Q: What does a nanobody meet on this GNAT-family acetyltransferase from Eubacteriales, where one helical glutamate stands out? Here are the two sequences.
Target: MNIERNGLTWEIFDSIRRYADMQIYEKTDIIEALKNTLYSVVIYDRKKPVAIGRIVGDGRIAFFIKDVVVHPDYRNKHVGTMVVNELLDYIESCCCENPYIGLMAMPHTEEFYEKFGFIARPTERYGAGMICLNRRKV
Starting nanobody: QVQLVETGGGLVQPGGSLRLSCTASGFTSGIFVMTWYRQAPGKQRELVAVIRLKKGYTNYTDSVRGRFTISRDNTKNMVYLQMNSLKPEDTAVYYCNVPDGESWGQGTQVTVSS

Predicted starting complex, target first:
């Protein structure tokens, strides 16, 4: 399998999310989001994109890992691990001494990320992750 | 298949020290991250410490920060956990693993008892 860095296109973003039965965004929104993406990774099996991941952040202090998605037919521990390793390698190449690195894990994926050293919140020291929905949900 | 062997556990008094070792073998590609976990009776396995091998970044769960040190032998895929100022709450079976590890080793028992 091959790794392409900073090669995430709207076509690949849209395609792999559809295979994974995830929320779909409009093409123009994807293009704009990718313009503001700090770093991206695409994993290929020959010519087929099978996994993606990207980072949003300031390139120094704060990094948020987004859109770690593996094609359903390739859901094994190795492909997702390749993505996360590449994202963390990028962060370590440019981060300050004590960076803030975060993500929102999908249900039942917490153990996977913990093996990379992420801490599931809340803890006694760290409060819950918080999201804001723009509709009737609080 | 990646295989992981933990050694160095034992019985110690509160305030004592132990050094655990993790030997890893059977890789098909490089190992970028190695972790220590622990599991106390009746509790879920929890992360203790992590080392990212490219630049040597480390991190720890809050309950062991300042007391435990994770380190690597630069010439081998071997990782250590130095455990100082041990407390009864640290009593557990300790495991090492890697993200692609499909199975757990037998672990090494650490018992802190007065």
């Amino acid at each position: 399998m091959n790794i392409e860095r900073n090669g995430l296109t709207w076509e690949i973003f849209d395609s792999i999310r559809r295979y994974a039965d995830m929320q779909i965004y409009e093409k123009t929104d994807i293009i704009e989001a990718l313009k503001n993406t700090l770093y991206s990774v695409v994993i290929y099996d020959r010519k087929k994109p099978v996994a993606i991941g990207r980072i949003v952040g300031d390139g120094r202090i704060a990094f948020f890992i987004k859109d770690v998605v593996v094609h359903p037919d390739y859901r094994n521990k190795h492909v997702g691990t390749m993505v996360v390793n590449e994202l963390l390698d990028y962060i370590e190449s440019c981060c300050c001494e004590n960076p803030y690195i975060g993500l929102m894990a999908m249900p039942h994926t917490e153990e996977f990320y913990e093996k990379f050293g992420f801490i599931a919140r809340p803890t006694e020291r760290y409060g819950a992750g918080m999201i804001c929905l723009n509709r009737r949900k609080v | 298949q990646v295989q992981l062997v933990e050694t160095g556990g034992g019985l110690v008094q509160p305030g004592g020290s132990l050094r655990l070792s993790c030997t890893a073998s059977g890789f098909t590609s490089g190992i970028f991250v190695m972790t220590w976990y622990r599991q106390a009776p009746g509790k879920q396995r929890e992360l203790v410490a992590v080392i990212r091998l490219k630049k040597g970044y480390t991190n720890y769960t809050d309950s062991v920060r300042g007391r435990f040190t994770i380190s690597r032998d630069n010439t081998k895929n071997m990782v250590y956990l130095q455990m100082n100022s041990l407390k009864p709450e640290d009593t557990a079976v300790y495991y090492c693993n890697v993200p692609d590890g499909e199975s757990w080793g037998q672990g090494t028992q650490v018992t802190v008892s007065s």

A: That glutamate is the target's E92. It sits near a second acid, D89, on a helical stretch that also offers N85 and S93. Beside it lie K115, F116 and G117, and a loop from C95 to P99. In the starting design, the nanobody's R52, in CDR2, forms a salt bridge with E92. Its CDR1 and CDR3 lie over K115 and F116, and D100 in CDR3 hydrogen-bonds to H78 and T81. Every structure and outcome discussed here is a model's prediction, not a laboratory measurement.

Q: The first step is V33→T/K55→Y. V33, in CDR1, packs against the target's F116. K55, in CDR2, lies along E92 and hydrogen-bonds to its backbone. What happens?

A: The pair is a better predicted binder, so both substitutions join the baseline. T33 keeps F116 and adds a hydrogen bond to N85, while Y55 spreads over D89, E92 and S93. A likely reason is that threonine brings polarity and tyrosine a broad aromatic face, though the pair can't be split.

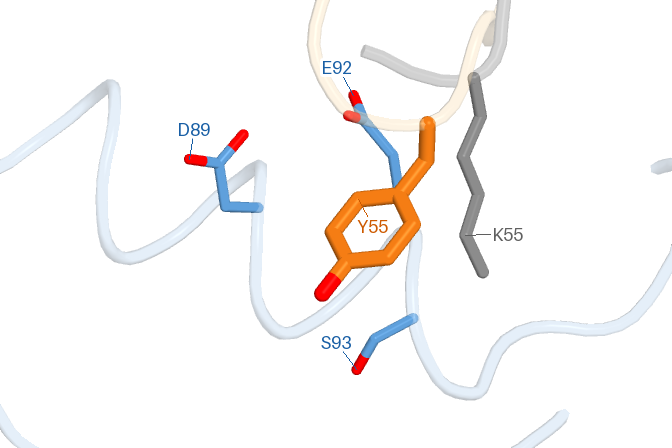
Close-up of K55→Y, with the old side chain in gray, the new one in orange and the target's D89, E92 and S93 in blue. Each close-up shows one of several predicted models, with close polar atoms joined by dashes; the text follows the consensus of the predictions, so the two can differ.

Q: Next is F32→G, also in CDR1. The phenylalanine rests on the target's N85. Does removing its whole side chain matter?

A: It ranks better, and G32 enters the baseline. The glycine makes only marginal contact with N85, so the contacts don't explain the gain. Perhaps a large aromatic ring is simply not needed beside a polar asparagine.

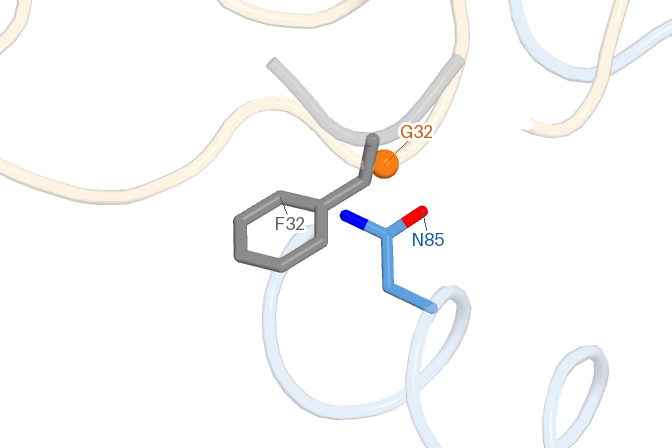
Close-up of F32→G beside the target's N85.

Q: Now N59→Y/P99→Y. N59, in CDR2, just grazes the target's G117, and the nanobody's P99, in CDR3, sits against K115 and F116. Do two tyrosines improve on that?

A: No, this step scores below the baseline, which stays put. Y59 does pack on G117, but Y99 moves to T81 and leaves K115 and F116. Nearby, V50 loses G117 and D100 loses H78. Tyrosine may be too bulky for the proline's place, although Y59 could share the blame.

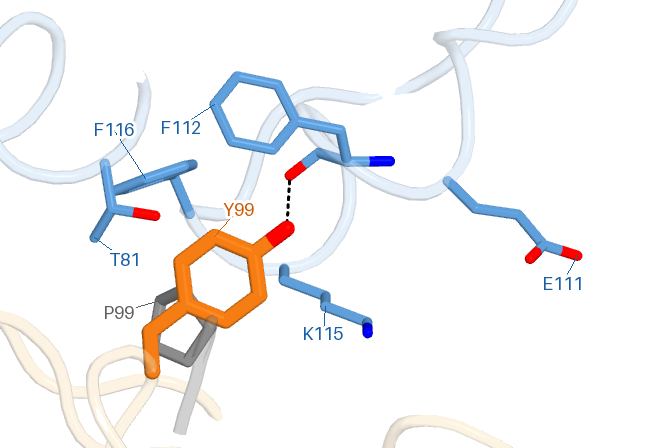
Close-up of P99→Y, with the target's T81, E111, F112, K115 and F116.

Q: The following step is R52→G/K54→I, both in CDR2. R52 now makes salt bridges with D89 and E92, hydrogen-bonds to N85 and packs on L88. K54 lies against D89. Can they go?

A: The double substitution is predicted to bind far more weakly, and the baseline is unchanged. The model finds no docked arrangement it trusts, so there are no new contacts to read. Both changes remove positive charge facing two acids, which probably hurts, but their shares are unknown.

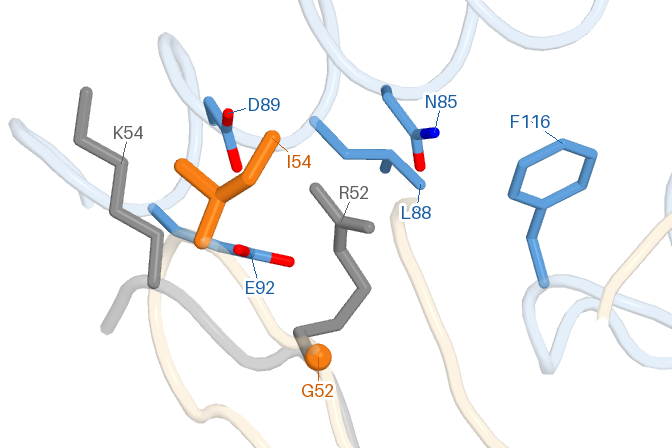
R52→G and K54→I laid onto the earlier design's pose, with the target's N85, L88, D89, E92 and F116.

Q: What about G32→E/Y55→L? G32 hardly meets N85, while Y55 covers D89, E92 and S93.

A: It is a poorer predicted binder, so G32 and Y55 remain. E32 packs on N85 but brings a negative charge close to D89, and L55 keeps only E92. K54 gains a salt bridge with D89, and the backbone of G101 a hydrogen bond to K115, yet T33 loses its bond to N85. Like charges and a smaller, non-aromatic side chain are both plausible causes.

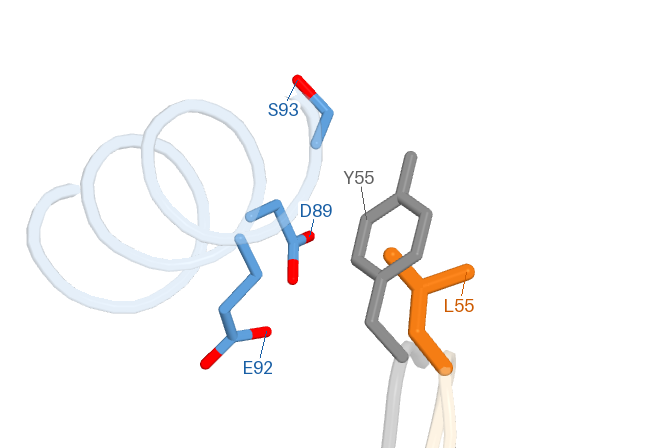
Close-up of Y55→L, with the target's D89, E92 and S93.

Q: P99→L comes alone. The proline touches the target's K115 and F116. Would a greasy, more flexible residue serve as well?

A: It ranks worse, and P99 stays. L99 holds K115 and F116 and even adds T81, so its own contacts aren't the problem. The losses are in its neighbours: T33 leaves F116, T35 drops its hydrogen bond to the backbone of K115, and V50 leaves G117. The leucine's different shape may disturb the surrounding fit.

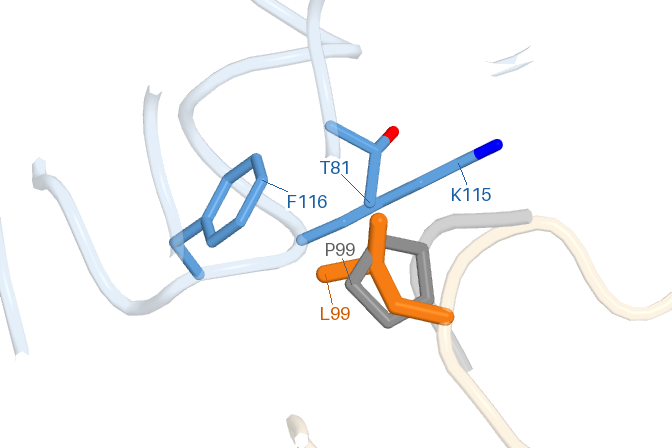
Close-up of P99→L, with the target's T81, K115 and F116.

Q: K54→Y/P99→F is next. K54 packs on D89 of the target, and P99 on K115 and F116. Could two aromatics do more?

A: The pair scores far below the baseline, which is kept. No reliable placement of the nanobody emerges, so the contacts can't say why. Losing the lysine's positive charge near D89 is one candidate, and the larger ring at 99 is another.

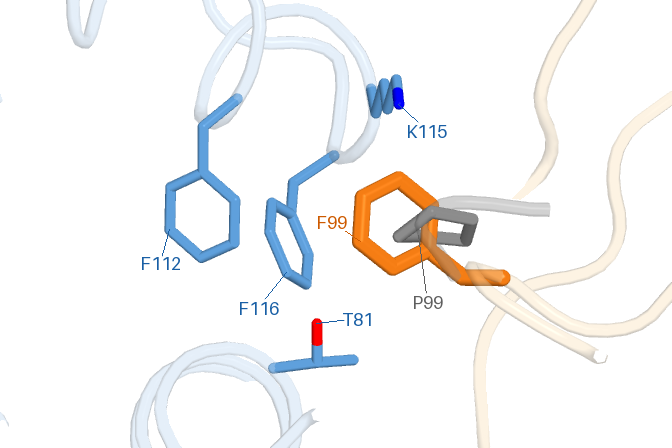
Close-up of P99→F, with the target's T81, F112, K115 and F116.

Q: Then P99→F is tried by itself, with K54 left in place. How does it compare?

A: It is still expected to hurt, though less severely than the pair, and the baseline holds. F99 only brushes H78, T81 and K115. E102 gains contact with H78, but D100 no longer packs on T81. The phenylalanine seems too large to settle where the proline did. The pair's steeper drop suggests that K54→Y adds harm of its own.

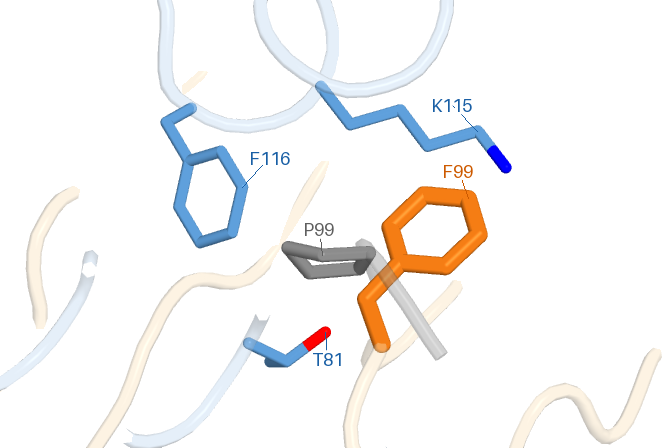
Close-up of P99→F alone, with the target's T81, K115 and F116.

Q: Now T35→Q/Y57→R. T35, in CDR1, hydrogen-bonds to the backbone of K115, and Y57, in CDR2, packs on E92. Does this help?

A: It ranks far better, and both substitutions are carried forward. Q35 keeps the hydrogen bond and also packs on K115. R57 stays on E92 and reaches the target's own P99. A positive charge beside E92 is a sensible reason, but the longer glutamine may contribute as well.

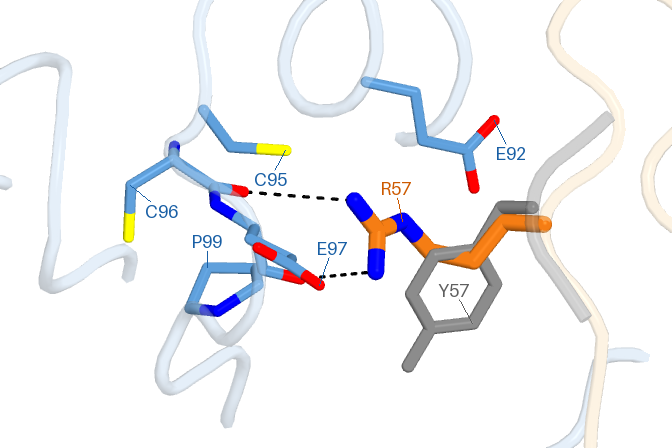
Close-up of Y57→R, with the target's E92, C95, C96, E97 and P99.

Q: With that baseline, T33→R/K54→Q follows. T33 hydrogen-bonds to N85 and packs on F116, and K54 packs on D89. What does the swap do?

A: It is predicted to bind far more weakly, and neither substitution is kept. The model no longer commits to a pose. Arginine is much bigger than threonine, and glutamine lacks lysine's charge near D89. Either could matter.

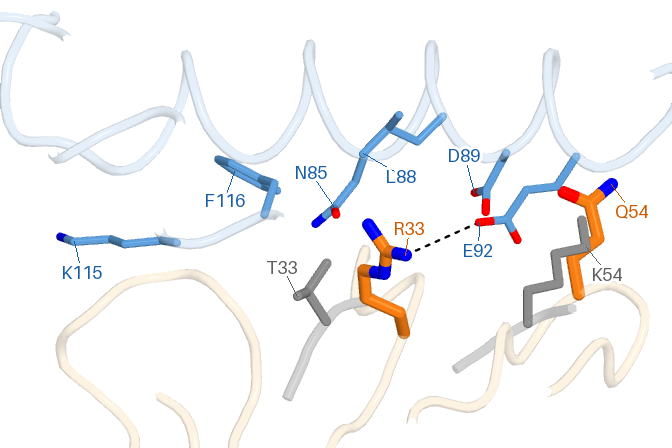
Close-up of T33→R and K54→Q, with the target's N85, L88, D89, E92, K115 and F116.

Q: R57→M tests the new arginine directly. R57 touches E92 and P99 of the target. Is its length enough without its charge?

A: Apparently not: it is a poorer predicted binder, and R57 stays. M57 still packs on both E92 and P99, while the nanobody's P99 loses K115. Since the direct contacts survive, the missing positive charge beside E92 is the likeliest reason.

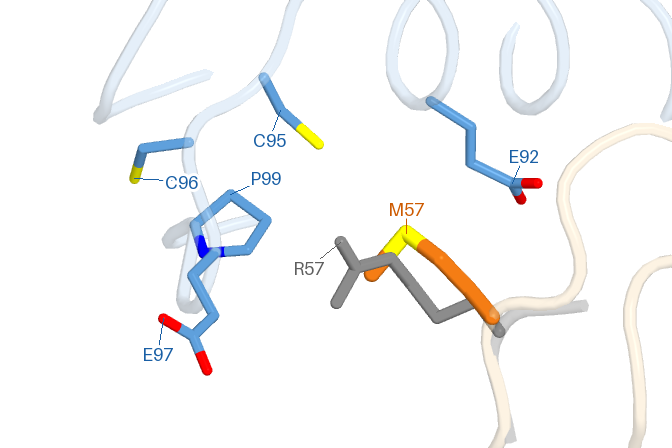
Close-up of R57→M, with the target's E92, C95, C96, E97 and P99.

Q: G32→I/D100→L comes next. G32 barely meets N85, whereas D100, in CDR3, packs on H78 and T81 and hydrogen-bonds to both. What follows?

A: The step ranks far worse, and the baseline is unchanged. No dependable docking is predicted. Leucine's side chain can't form the hydrogen bonds that aspartate makes, which may be costly, but isoleucine at 32 can't be cleared.

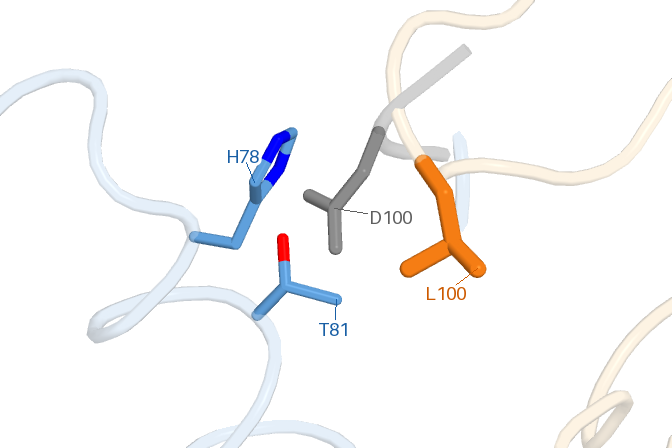
Close-up of D100→L, with the target's H78 and T81.

Q: Next, Y55→K/R57→M. Y55 spans D89, E92 and S93, and R57 sits on E92 and P99 of the target. Can a lysine at 55 make up for the charge lost at 57?

A: It scores far below the baseline, a steeper fall than R57→M alone, so both residues stay. K55 only skims E92, and T33 loses its hydrogen bond to N85. M57 holds E92 and P99 and adds the target's I101. Lysine has a suitable charge but no aromatic face, which probably explains its thin contact.

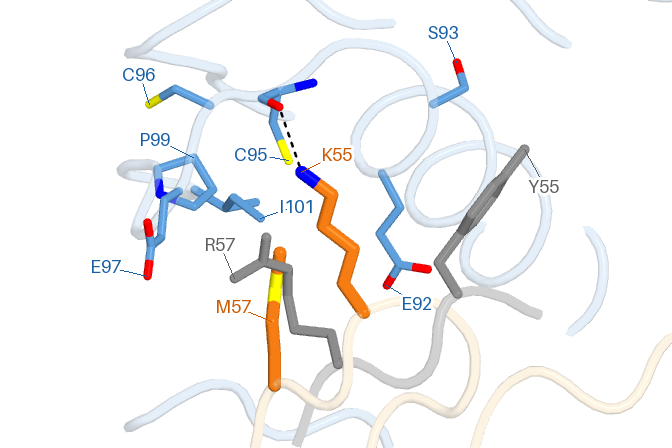
Close-up of R57→M and Y55→K, with the target's E92, S93, C95, C96, E97, P99 and I101.

Q: Y55→D/P99→M touches two familiar places. Y55 covers D89, E92 and S93, and the nanobody's P99 rests on K115 and F116. What is the result?

A: It is a far poorer predicted binder, and the baseline stands. The model offers no credible interface. Aspartate would put negative charge near D89 and E92, a plausible cause, though methionine in place of the proline may hurt too.

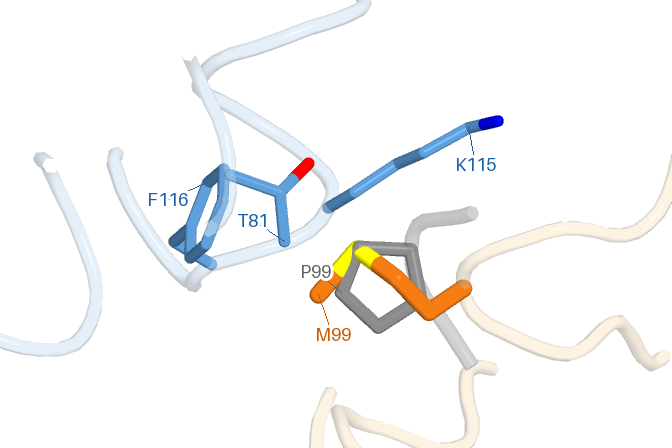
Close-up of P99→M, with the target's T81, K115 and F116.

Q: And Q35→K/R52→L? Q35 hydrogen-bonds to the backbone of K115 and packs on that residue. R52 pairs with D89 and E92, hydrogen-bonds to N85 and packs on L88.

A: This is expected to hurt badly, and neither substitution is adopted. Again there is no pose to trust. K35 would bring like charge towards K115, and L52 would leave the two acids without their arginine partner. Both are reasonable suspects.

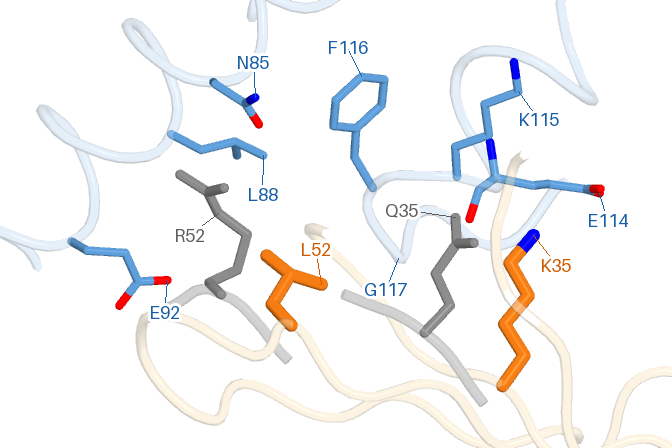
Close-up of R52→L and Q35→K, with the target's N85, L88, E92, E114, K115, F116 and G117.

Q: Y55→H/R57→Y returns a tyrosine to 57. Y55 lies on D89, E92 and S93, and R57 on E92 and the target's P99. How does it fare?

A: It ranks far worse, so Y55 and R57 stay. H55 keeps E92 and S93 but loses D89, while Y57 packs on E92 and C95 instead of P99. Giving up the positive charge at 57 fits the drop, with the smaller ring at 55 a possible second cause.

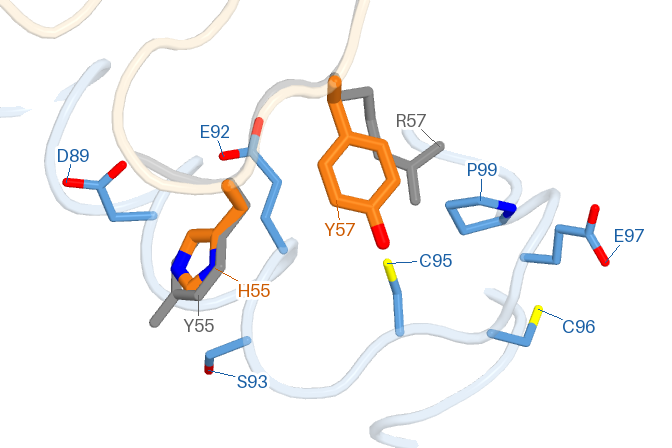
Close-up of R57→Y and Y55→H, with the target's D89, E92, S93, C95, C96, E97 and P99.

Q: Which design ends up best?

A: The baseline from the T35→Q/Y57→R step. It carries F32→G, V33→T, T35→Q, K55→Y and Y57→R, ranks far better than the start, and has a confidently predicted interface.
Final nanobody: QVQLVETGGGLVQPGGSLRLSCTASGFTSGIGTMQWYRQAPGKQRELVAVIRLKYGRTNYTDSVRGRFTISRDNTKNMVYLQMNSLKPEDTAVYYCNVPDGESWGQGTQVTVSS

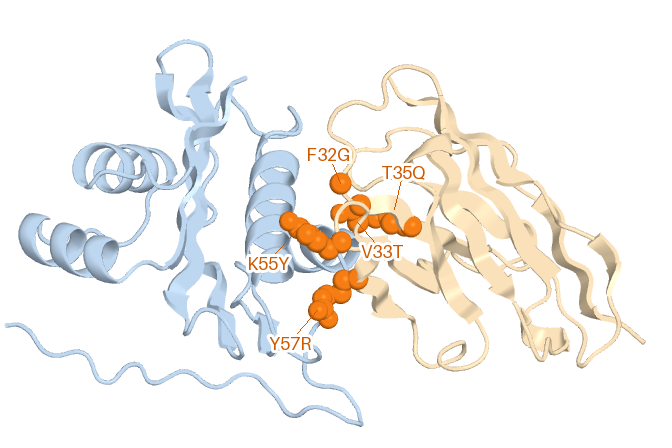
The whole final complex, with the target in pale blue, the nanobody in pale orange and the side chains that differ from the start as orange spheres.

Q: So what does this target want from a binder?

A: The predictions favor positive charge facing D89 and E92. R52 is the centre of that, and both pairs that remove it fail badly. K54 supports it, though it was never changed alone without harm being shared. R57 has the clearest case, since methionine alone ranks worse there. At 55, the broad aromatic tyrosine is favored over leucine, lysine, aspartate and histidine, always with a partner changed too.

Around K115 and F116, a compact proline at 99 is favored: leucine and phenylalanine each rank worse alone, and tyrosine and methionine do no better in pairs. A small polar threonine at 33 and a neutral glutamine at 35 fit the same area, with less certainty. D100 is worth keeping for its hydrogen bonds to H78 and T81, and glycine is enough at 32.

What to avoid is negative charge near D89 and E92, extra positive charge near K115, and bulk in place of the proline.